Antibody Fv variants against a BlaI/MecI/CopY family transcriptional regulator

The target is a BlaI/MecI/CopY family transcriptional regulator from Bacillota.

Target sequence: MELTKNEIEIMEVLWSEQRPLTRTEIVNLSVDKSWKDSSIHILLNSLLKKNAIREAGYVRTGKGFGRTFEPTKSGERYYAGILAKIARKTSISMLFSKLIESEDITDETIEELEELLKKKRE

Starting Fv, numbered sequentially along each chain: VH: EVQLVQSGAEVKKPGSSVKVSCKASGGTFKRLVISWVRQAPGQGLEWMGGIDLVYGTANYAQKFQGRVTITADESTSTAYMELSSLRSEDTAVYYCARLGGGGQVYIDSWGQGTLVTVSS VL: NFMLTQPHSVSESPGKTVTISCTRSSGNIEGTPVYWYQQRPGSAPTTVIYRDEGRPSGVPDRFSGSIDSSSNSASLTISGLKTEDEADYYCQSFDLSEISLVFGGGTKLTVL

Predicted structure:
Amino acid sequence: MELTKNEIEIMEVLWSEQRPLTRTEIVNLSVDKSWKDSSIHILLNSLLKKNAIREAGYVRTGKGFGRTFEPTKSGERYYAGILAKIARKTSISMLFSKLIESEDITDETIEELEELLKKKRE
Amino acid sequence: EVQLVQSGAEVKKPGSSVKVSCKASGGTFKRLVISWVRQAPGQGLEWMGGIDLVYGTANYAQKFQGRVTITADESTSTAYMELSSLRSEDTAVYYCARLGGGGQVYIDSWGQGTLVTVSS
Amino acid sequence: NFMLTQPHSVSESPGKTVTISCTRSSGNIEGTPVYWYQQRPGSAPTTVIYRDEGRPSGVPDRFSGSIDSSSNSASLTISGLKTEDEADYYCQSFDLSEISLVFGGGTKLTVL
């Protein structure tokens, strides 16, 4: 399975939201995307053909319905593999340092990280 | 937890109609999607149709199109299934079932079932 | 518009493992989620697997679901088989082209 950059951006949205999404939701949640809204049909059809995503069900929209989409197991493994490859190529210490410097880091987040590090050493 | 309580067993003559009710409690009535599934004696599960109580729109299995009418009353959180022109082969247990929310299509709750017997 | 085919019956001894298959006639088995229901005699069905492999709260971890793309099938596996597992089991998926639920024919599990 090989996904394009635009296809991977859609996988990121589906992974991050952890629920089936409609086409409209995918477009609206895709902030700073590299693809135009008009490309969503082509991108979703390509992802379906590659078996990276599937049709999870539908939602009613008055007189009609909208299909919902979610990753397949194959799509999840592919995306997780990309993240793992990035992690192996990057200094873990450098990446962690940059995340801690983030202005969005809260005290709660720091406490969670401390607990995870404690569990790892056990 | 949503509970689904169905109306009692019925005995009907061929050519008549039956209307089974399904009342939901313990959840929000405005977010309910109710499906109807029947099971003839010794047979498997057969989907008949369903209704979204929020929009009041129903859809039907092709086999039952024209004989089944599914309706709902939002104020009482009750769905209804009416099957017309009854035949002996319509003898079955009729279940109502709640579909999971969030754009998924699975059954997360079943009613107790309603036995409908069609005999002369 | 597809069918889900299950074996009519399976049997196995207590403590052993049984697998019930659910084969899709057309289109990919991975293309829509698969669900599994248990129905004991005289009772309404209950969900034992959702979204291929998920277990609802209260379902023992000896129940598991899987997908095999090469055979275009889903499977329900019950390990450490108990006599209380004797029931009918149904797989179910969704036909988006018909906006309908599709049930497998059901499998009677006997625990000998």

All structures and shifts in binding described here come from computation, not from measurement.

Step 1. For the swap of VH Leu99 to Arg, predicted binding improves on the starting design. Leucine at this CDR-H3 position makes no lasting contact, whereas arginine lies against target Tyr58 and hydrogen bonds to its backbone, probably thanks to its longer reach and polar tip. Elsewhere, VL Phe94 gains contact with target Ala56 and Gly57, while VH Gln104 leaves target Pro20. This variant becomes the incumbent.

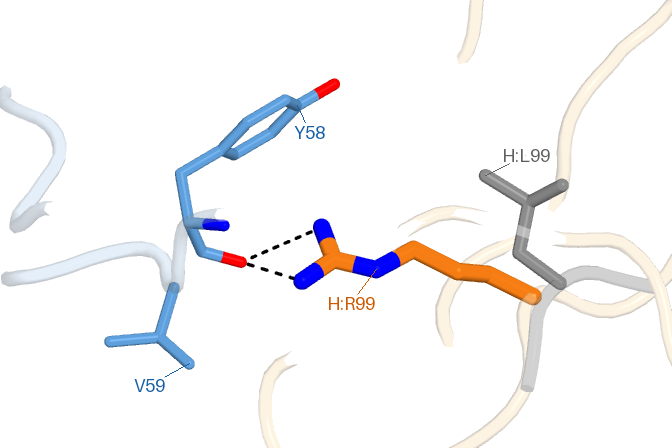
VH Leu99 to Arg beside target Tyr58 and Val59, with the old side chain gray, the new one orange and target residues blue. Each close-up shows one of several predicted models, with close polar atoms joined by dashes; the text follows the consensus of the predictions, so the two can differ.

Step 2. The variant with VH Asn59 to Tyr and VL Ile99 to Val is expected to bind more weakly than the incumbent. VH position 59 trades a glancing contact with target Phe65 for one with Tyr58. The valine in CDR-L3 still meets both target rings but, being smaller, may cover them less well. Neither swap can be singled out, and both are dropped.

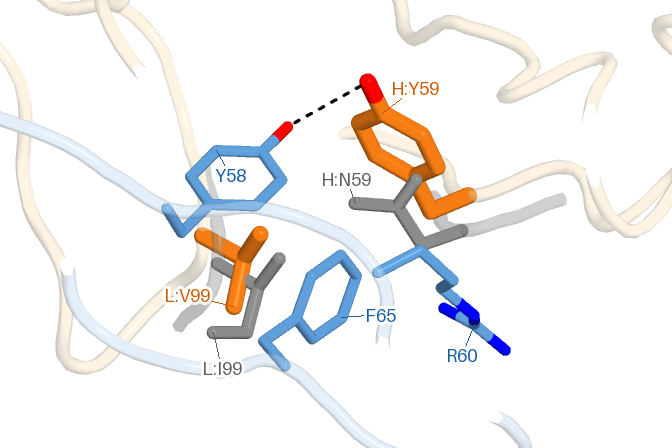
VL Ile99 to Val and VH Asn59 to Tyr, with target Tyr58, Arg60 and Phe65.

Step 3. If we swap VH Arg99 to Thr, the prediction is much looser binding. Threonine loses both the backbone hydrogen bond and the packing at target Tyr58. It is polar but short, which suggests that reach matters here too. Arginine stays.

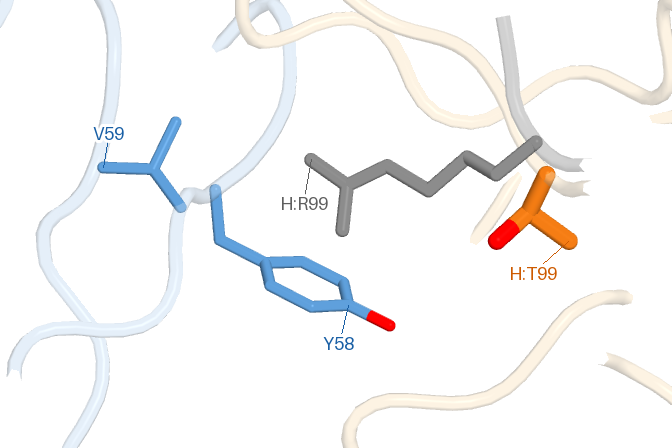
VH Arg99 to Thr, with target Tyr58 and Val59.

Step 4. Swapping VH Asn59 to Pro and VL Tyr35 to Val is flagged for a large predicted affinity loss. The original residues only graze target Phe65 and Ala56, respectively, yet the variant cannot be placed reliably on the target. Proline may distort CDR-H2, or losing the tyrosine ring may unsettle neighboring loops. The incumbent stands.

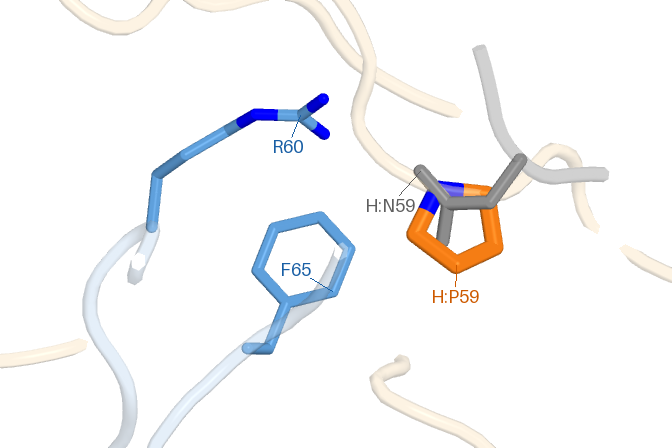
VH Asn59 to Pro, with target Arg60 and Phe65.

Step 5. For VH Ala58 to Gln, predicted binding is essentially unchanged from the incumbent. This CDR-H2 alanine brushes target Arg60, and glutamine finds no steady partner, so the side chain seems to contribute little. Alanine is retained.

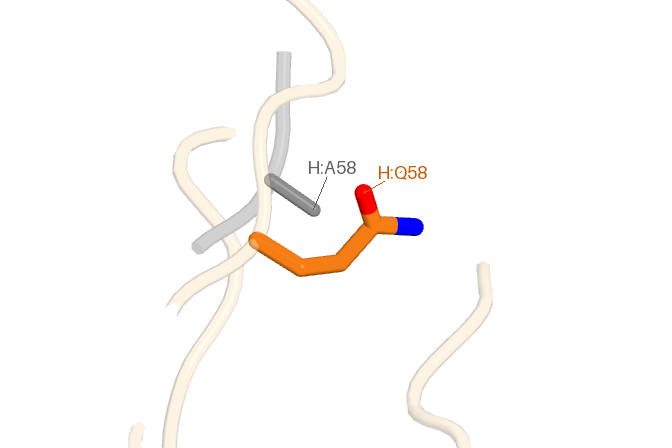
VH Ala58 to Gln, with no target residue near enough to draw.

Step 6. The variant with VH Ala58 to Asp and VL Gly31 to Glu is expected to bind far more weakly than the incumbent. The CDR-L1 glycine forms a backbone-to-backbone hydrogen bond with target Glu55, and the variant has no dependable binding geometry. A glutamate here could crowd that pairing and repel the target's acid, though the aspartate may contribute. Neither swap is kept.

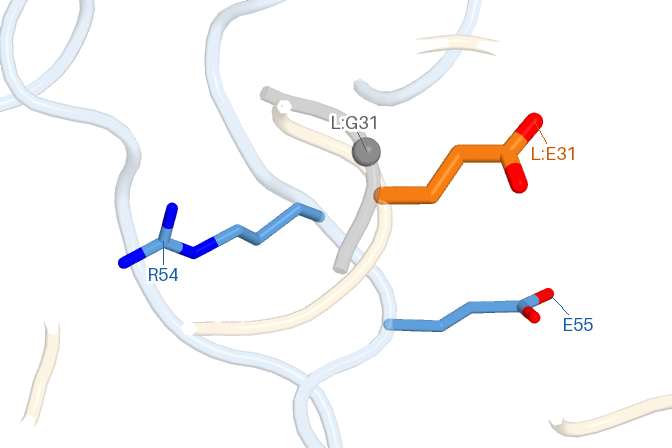
VL Gly31 to Glu, with target Arg54 and Glu55.

Step 7. If we swap VL Glu30 to Leu and VL Gly31 to Tyr, modelled binding is much looser. In the incumbent these residues hydrogen bond to target Asn51 and Glu55, respectively; the variant's placement is too uncertain to assign contacts. Leucine's side chain cannot hydrogen bond, and tyrosine adds bulk where the backbones meet, so either could be responsible. Both are set aside.

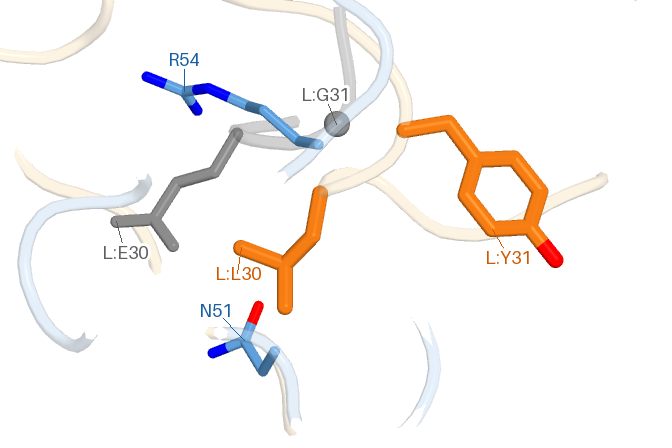
VL Glu30 to Leu and VL Gly31 to Tyr, with target Asn51 and Arg54.

Step 8. The pair VL Pro33 to Tyr and VL Phe94 to Ile draws a flag for a large computed drop in affinity. Proline rests against target Arg54 and Ala56, and phenylalanine against target Ala56 and Gly57. No convincing complex emerges after the swaps. Enlarging one side chain while removing the other's flat ring plausibly spoils the fit along this strand. The incumbent remains.

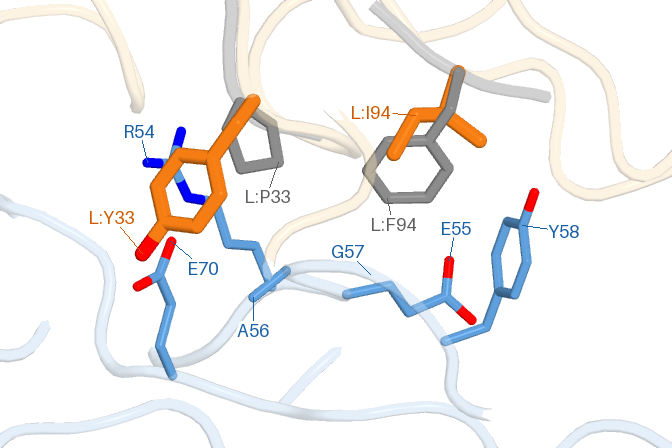
VL Pro33 to Tyr and VL Phe94 to Ile, laid onto the earlier design's pose, with target Arg54 through Tyr58 and Glu70.

Step 9. For VL Pro33 to Ala with VL Ser100 to Thr, predicted binding deteriorates. Alanine only skims target Arg54 and Glu70, giving up proline's packing, while VL position 100 has no steady contact either way. VL Leu96 picks up target Gly57, and VL Arg51 no longer sits near the like charge of target Arg54, but these apparently do not compensate. Losing proline is the likelier cause, though it is not isolated here. Both swaps are dropped.

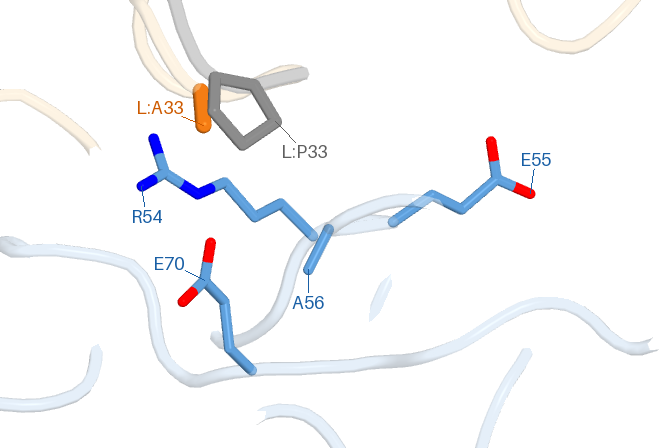
VL Pro33 to Ala, with target Arg54, Glu55, Ala56 and Glu70.

Step 10. The VL Pro33 to Ser variant is expected to show far weaker binding than the incumbent. Packing against target Arg54 and Ala56 gives way to a complex that cannot be modelled with confidence. Proline's compact nonpolar ring probably both fits this spot and stiffens CDR-L1, which a flexible, polar serine would not. Proline stays.

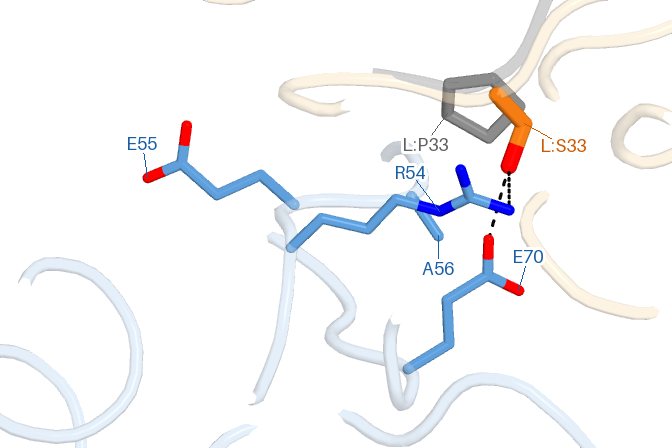
VL Pro33 to Ser, with target Arg54, Glu55, Ala56 and Glu70.

Step 11. If we swap VL Gly31 to Tyr alone, the prediction is much looser binding. The backbone hydrogen bond to target Glu55 disappears, and the ring makes only marginal contact with target Arg54 and Glu55. Together with steps 6 and 7, this suggests that a sizable side chain keeps the backbones apart. Glycine is retained.

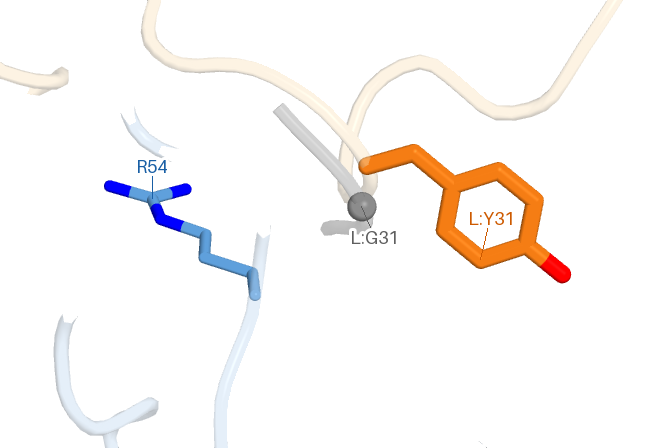
VL Gly31 to Tyr, with target Arg54.

Step 12. VL Ser100 to Asn is flagged as roughly neutral for predicted affinity. Neither small polar residue engages the target steadily from this CDR-L3 position, so there seems little to gain or lose. The swap is not carried forward.

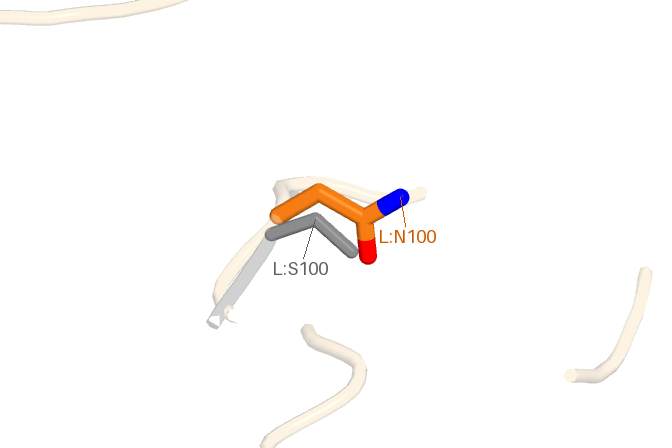
VL Ser100 to Asn, with no target residue near enough to draw.

Step 13. For VH Gly103 to Leu, computed binding deteriorates sharply. This CDR-H3 glycine hydrogen bonds through its backbone to target Thr68, and the leucine variant finds no reliable seat on the target. The loop may need glycine's close approach or its unusual backbone angles. The incumbent stands.

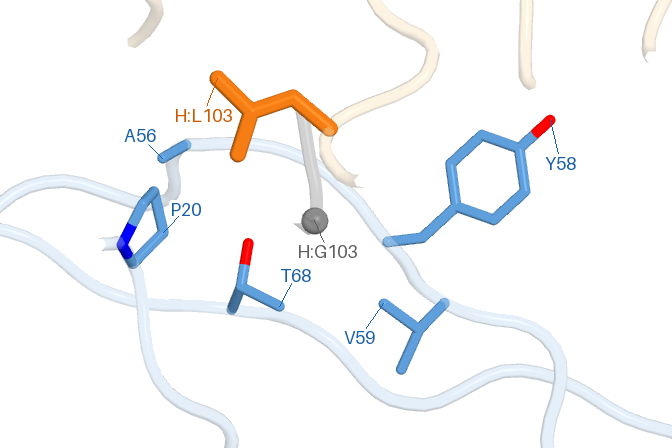
VH Gly103 to Leu, with target Pro20, Ala56, Tyr58, Val59 and Thr68.

Step 14. The VH Gly103 to Arg variant is expected to bind far more weakly than the incumbent. Again, no trustworthy arrangement replaces the one bonded to target Thr68. Since nonpolar and charged side chains fare alike, the problem is probably space or loop shape. Glycine stays.

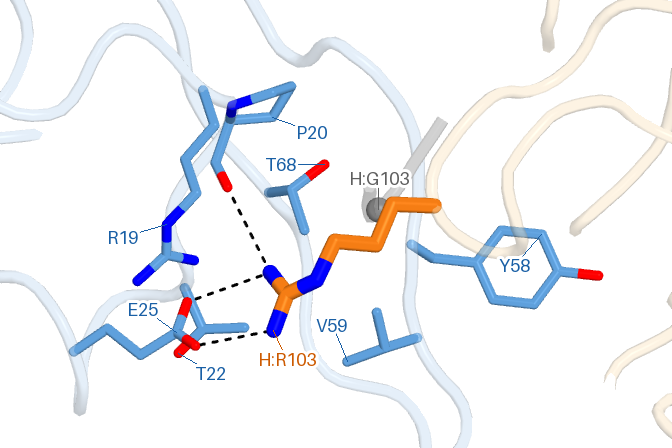
VH Gly103 to Arg, with target residues including Pro20, Glu25, Tyr58 and Thr68.

Step 15. If we swap VL Leu101 to Phe, modelled binding is tighter. Neither residue holds a steady contact with the target, so the contacts do not explain the result; support for CDR-L3 from within the Fv is one possibility. This variant becomes the incumbent.

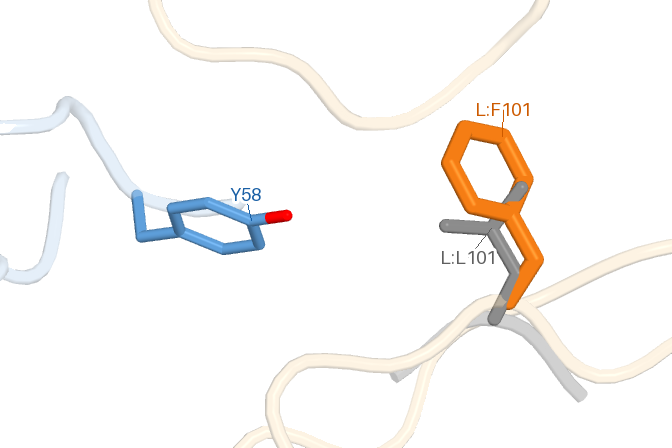
VL Leu101 to Phe, with target Tyr58.

Step 16. The pair VL Phe94 to Trp and VL Leu96 to Val is flagged for a predicted affinity gain. Where phenylalanine covers target Ala56 and Gly57, tryptophan spans Glu55 through Tyr58 and hydrogen bonds to the target backbone at Glu55 and Ala56. Valine keeps leucine's contact with target Glu55 but gives up Tyr58 and Arg67. Elsewhere, VH Asn59 settles against target Phe65, VH Gly103 pairs backbones with target Gly57, and VL Glu30 hydrogen bonds to target Ser74. Tryptophan's broad ring and NH group plausibly suit the exposed strand, and valine may make room, but the credit belongs to the pair. Both enter the incumbent.

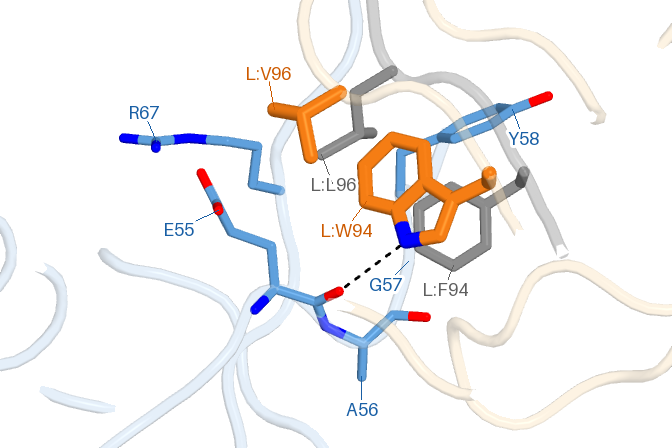
VL Phe94 to Trp and VL Leu96 to Val, with target Glu55 through Tyr58 and Arg67.

Step 17. For VH Thr57 to Gln, predicted binding holds about level. Threonine hydrogen bonds to target Arg60, and glutamine does so through its backbone, which may explain the tolerance. The bond from VL Glu30 to target Ser74 is lost without evident cost. Threonine is retained.

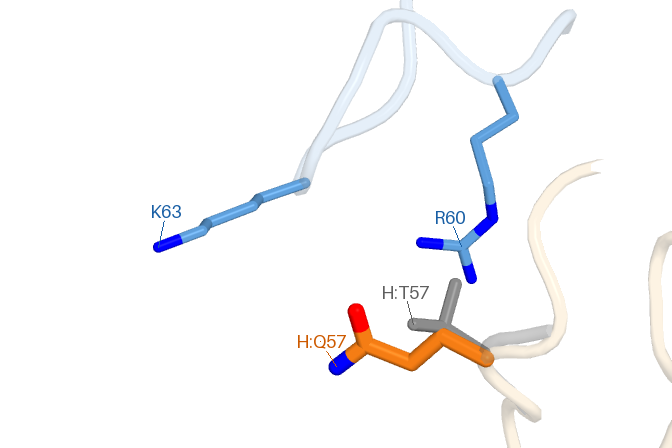
VH Thr57 to Gln, with target Arg60 and Lys63.

The best design overall is the incumbent from step 16, carrying VH Leu99 to Arg, VL Phe94 to Trp, VL Leu96 to Val and VL Leu101 to Phe. It is predicted to bind far better than the start, and its interface is modelled with confidence.

Final Fv: VH: EVQLVQSGAEVKKPGSSVKVSCKASGGTFKRLVISWVRQAPGQGLEWMGGIDLVYGTANYAQKFQGRVTITADESTSTAYMELSSLRSEDTAVYYCARRGGGGQVYIDSWGQGTLVTVSS VL: NFMLTQPHSVSESPGKTVTISCTRSSGNIEGTPVYWYQQRPGSAPTTVIYRDEGRPSGVPDRFSGSIDSSSNSASLTISGLKTEDEADYYCQSWDVSEISFVFGGGTKLTVL

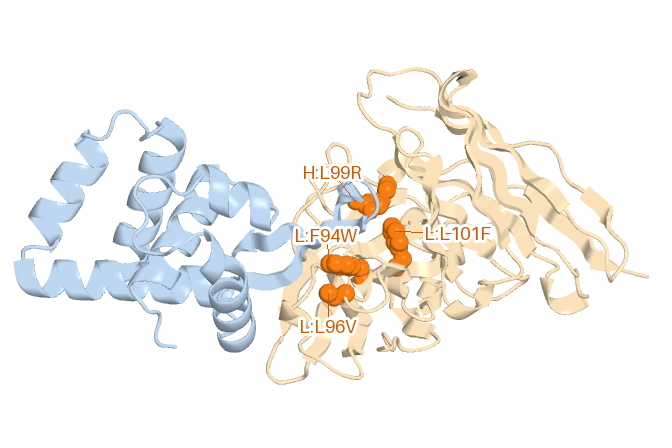
The final complex, with the target pale blue, the binder pale orange and side chains that differ from the start as orange spheres.

The predictions favor a binder that lies close along the target strand from Arg54 to Arg60 and hydrogen bonds to its backbone. That calls for a long donor, arginine, at VH 99, glycines at VH 103 and VL 31, and a compact proline at VL 33. In CDR-L3 they favor tryptophan at VL 94 paired with valine at VL 96, and phenylalanine at VL 101 for reasons that remain unclear.

Around this core, the favored model sets VL Ile99 against target Tyr58 and Phe65, and VH Tyr55 against target Arg60 and Gly62. VL Glu30 hydrogen bonds to target Asn51 and Ser74, while VL Arg51 and Asp52 form salt bridges with target Glu70 and Arg54, respectively. None of these binder residues is varied alone, so their individual worth is uncertain.

The predictions argue against adding bulk at either glycine, shortening VH Arg99 or replacing VL Pro33, and show little benefit from the single polar swaps tried at VH 57, VH 58 and VL 100.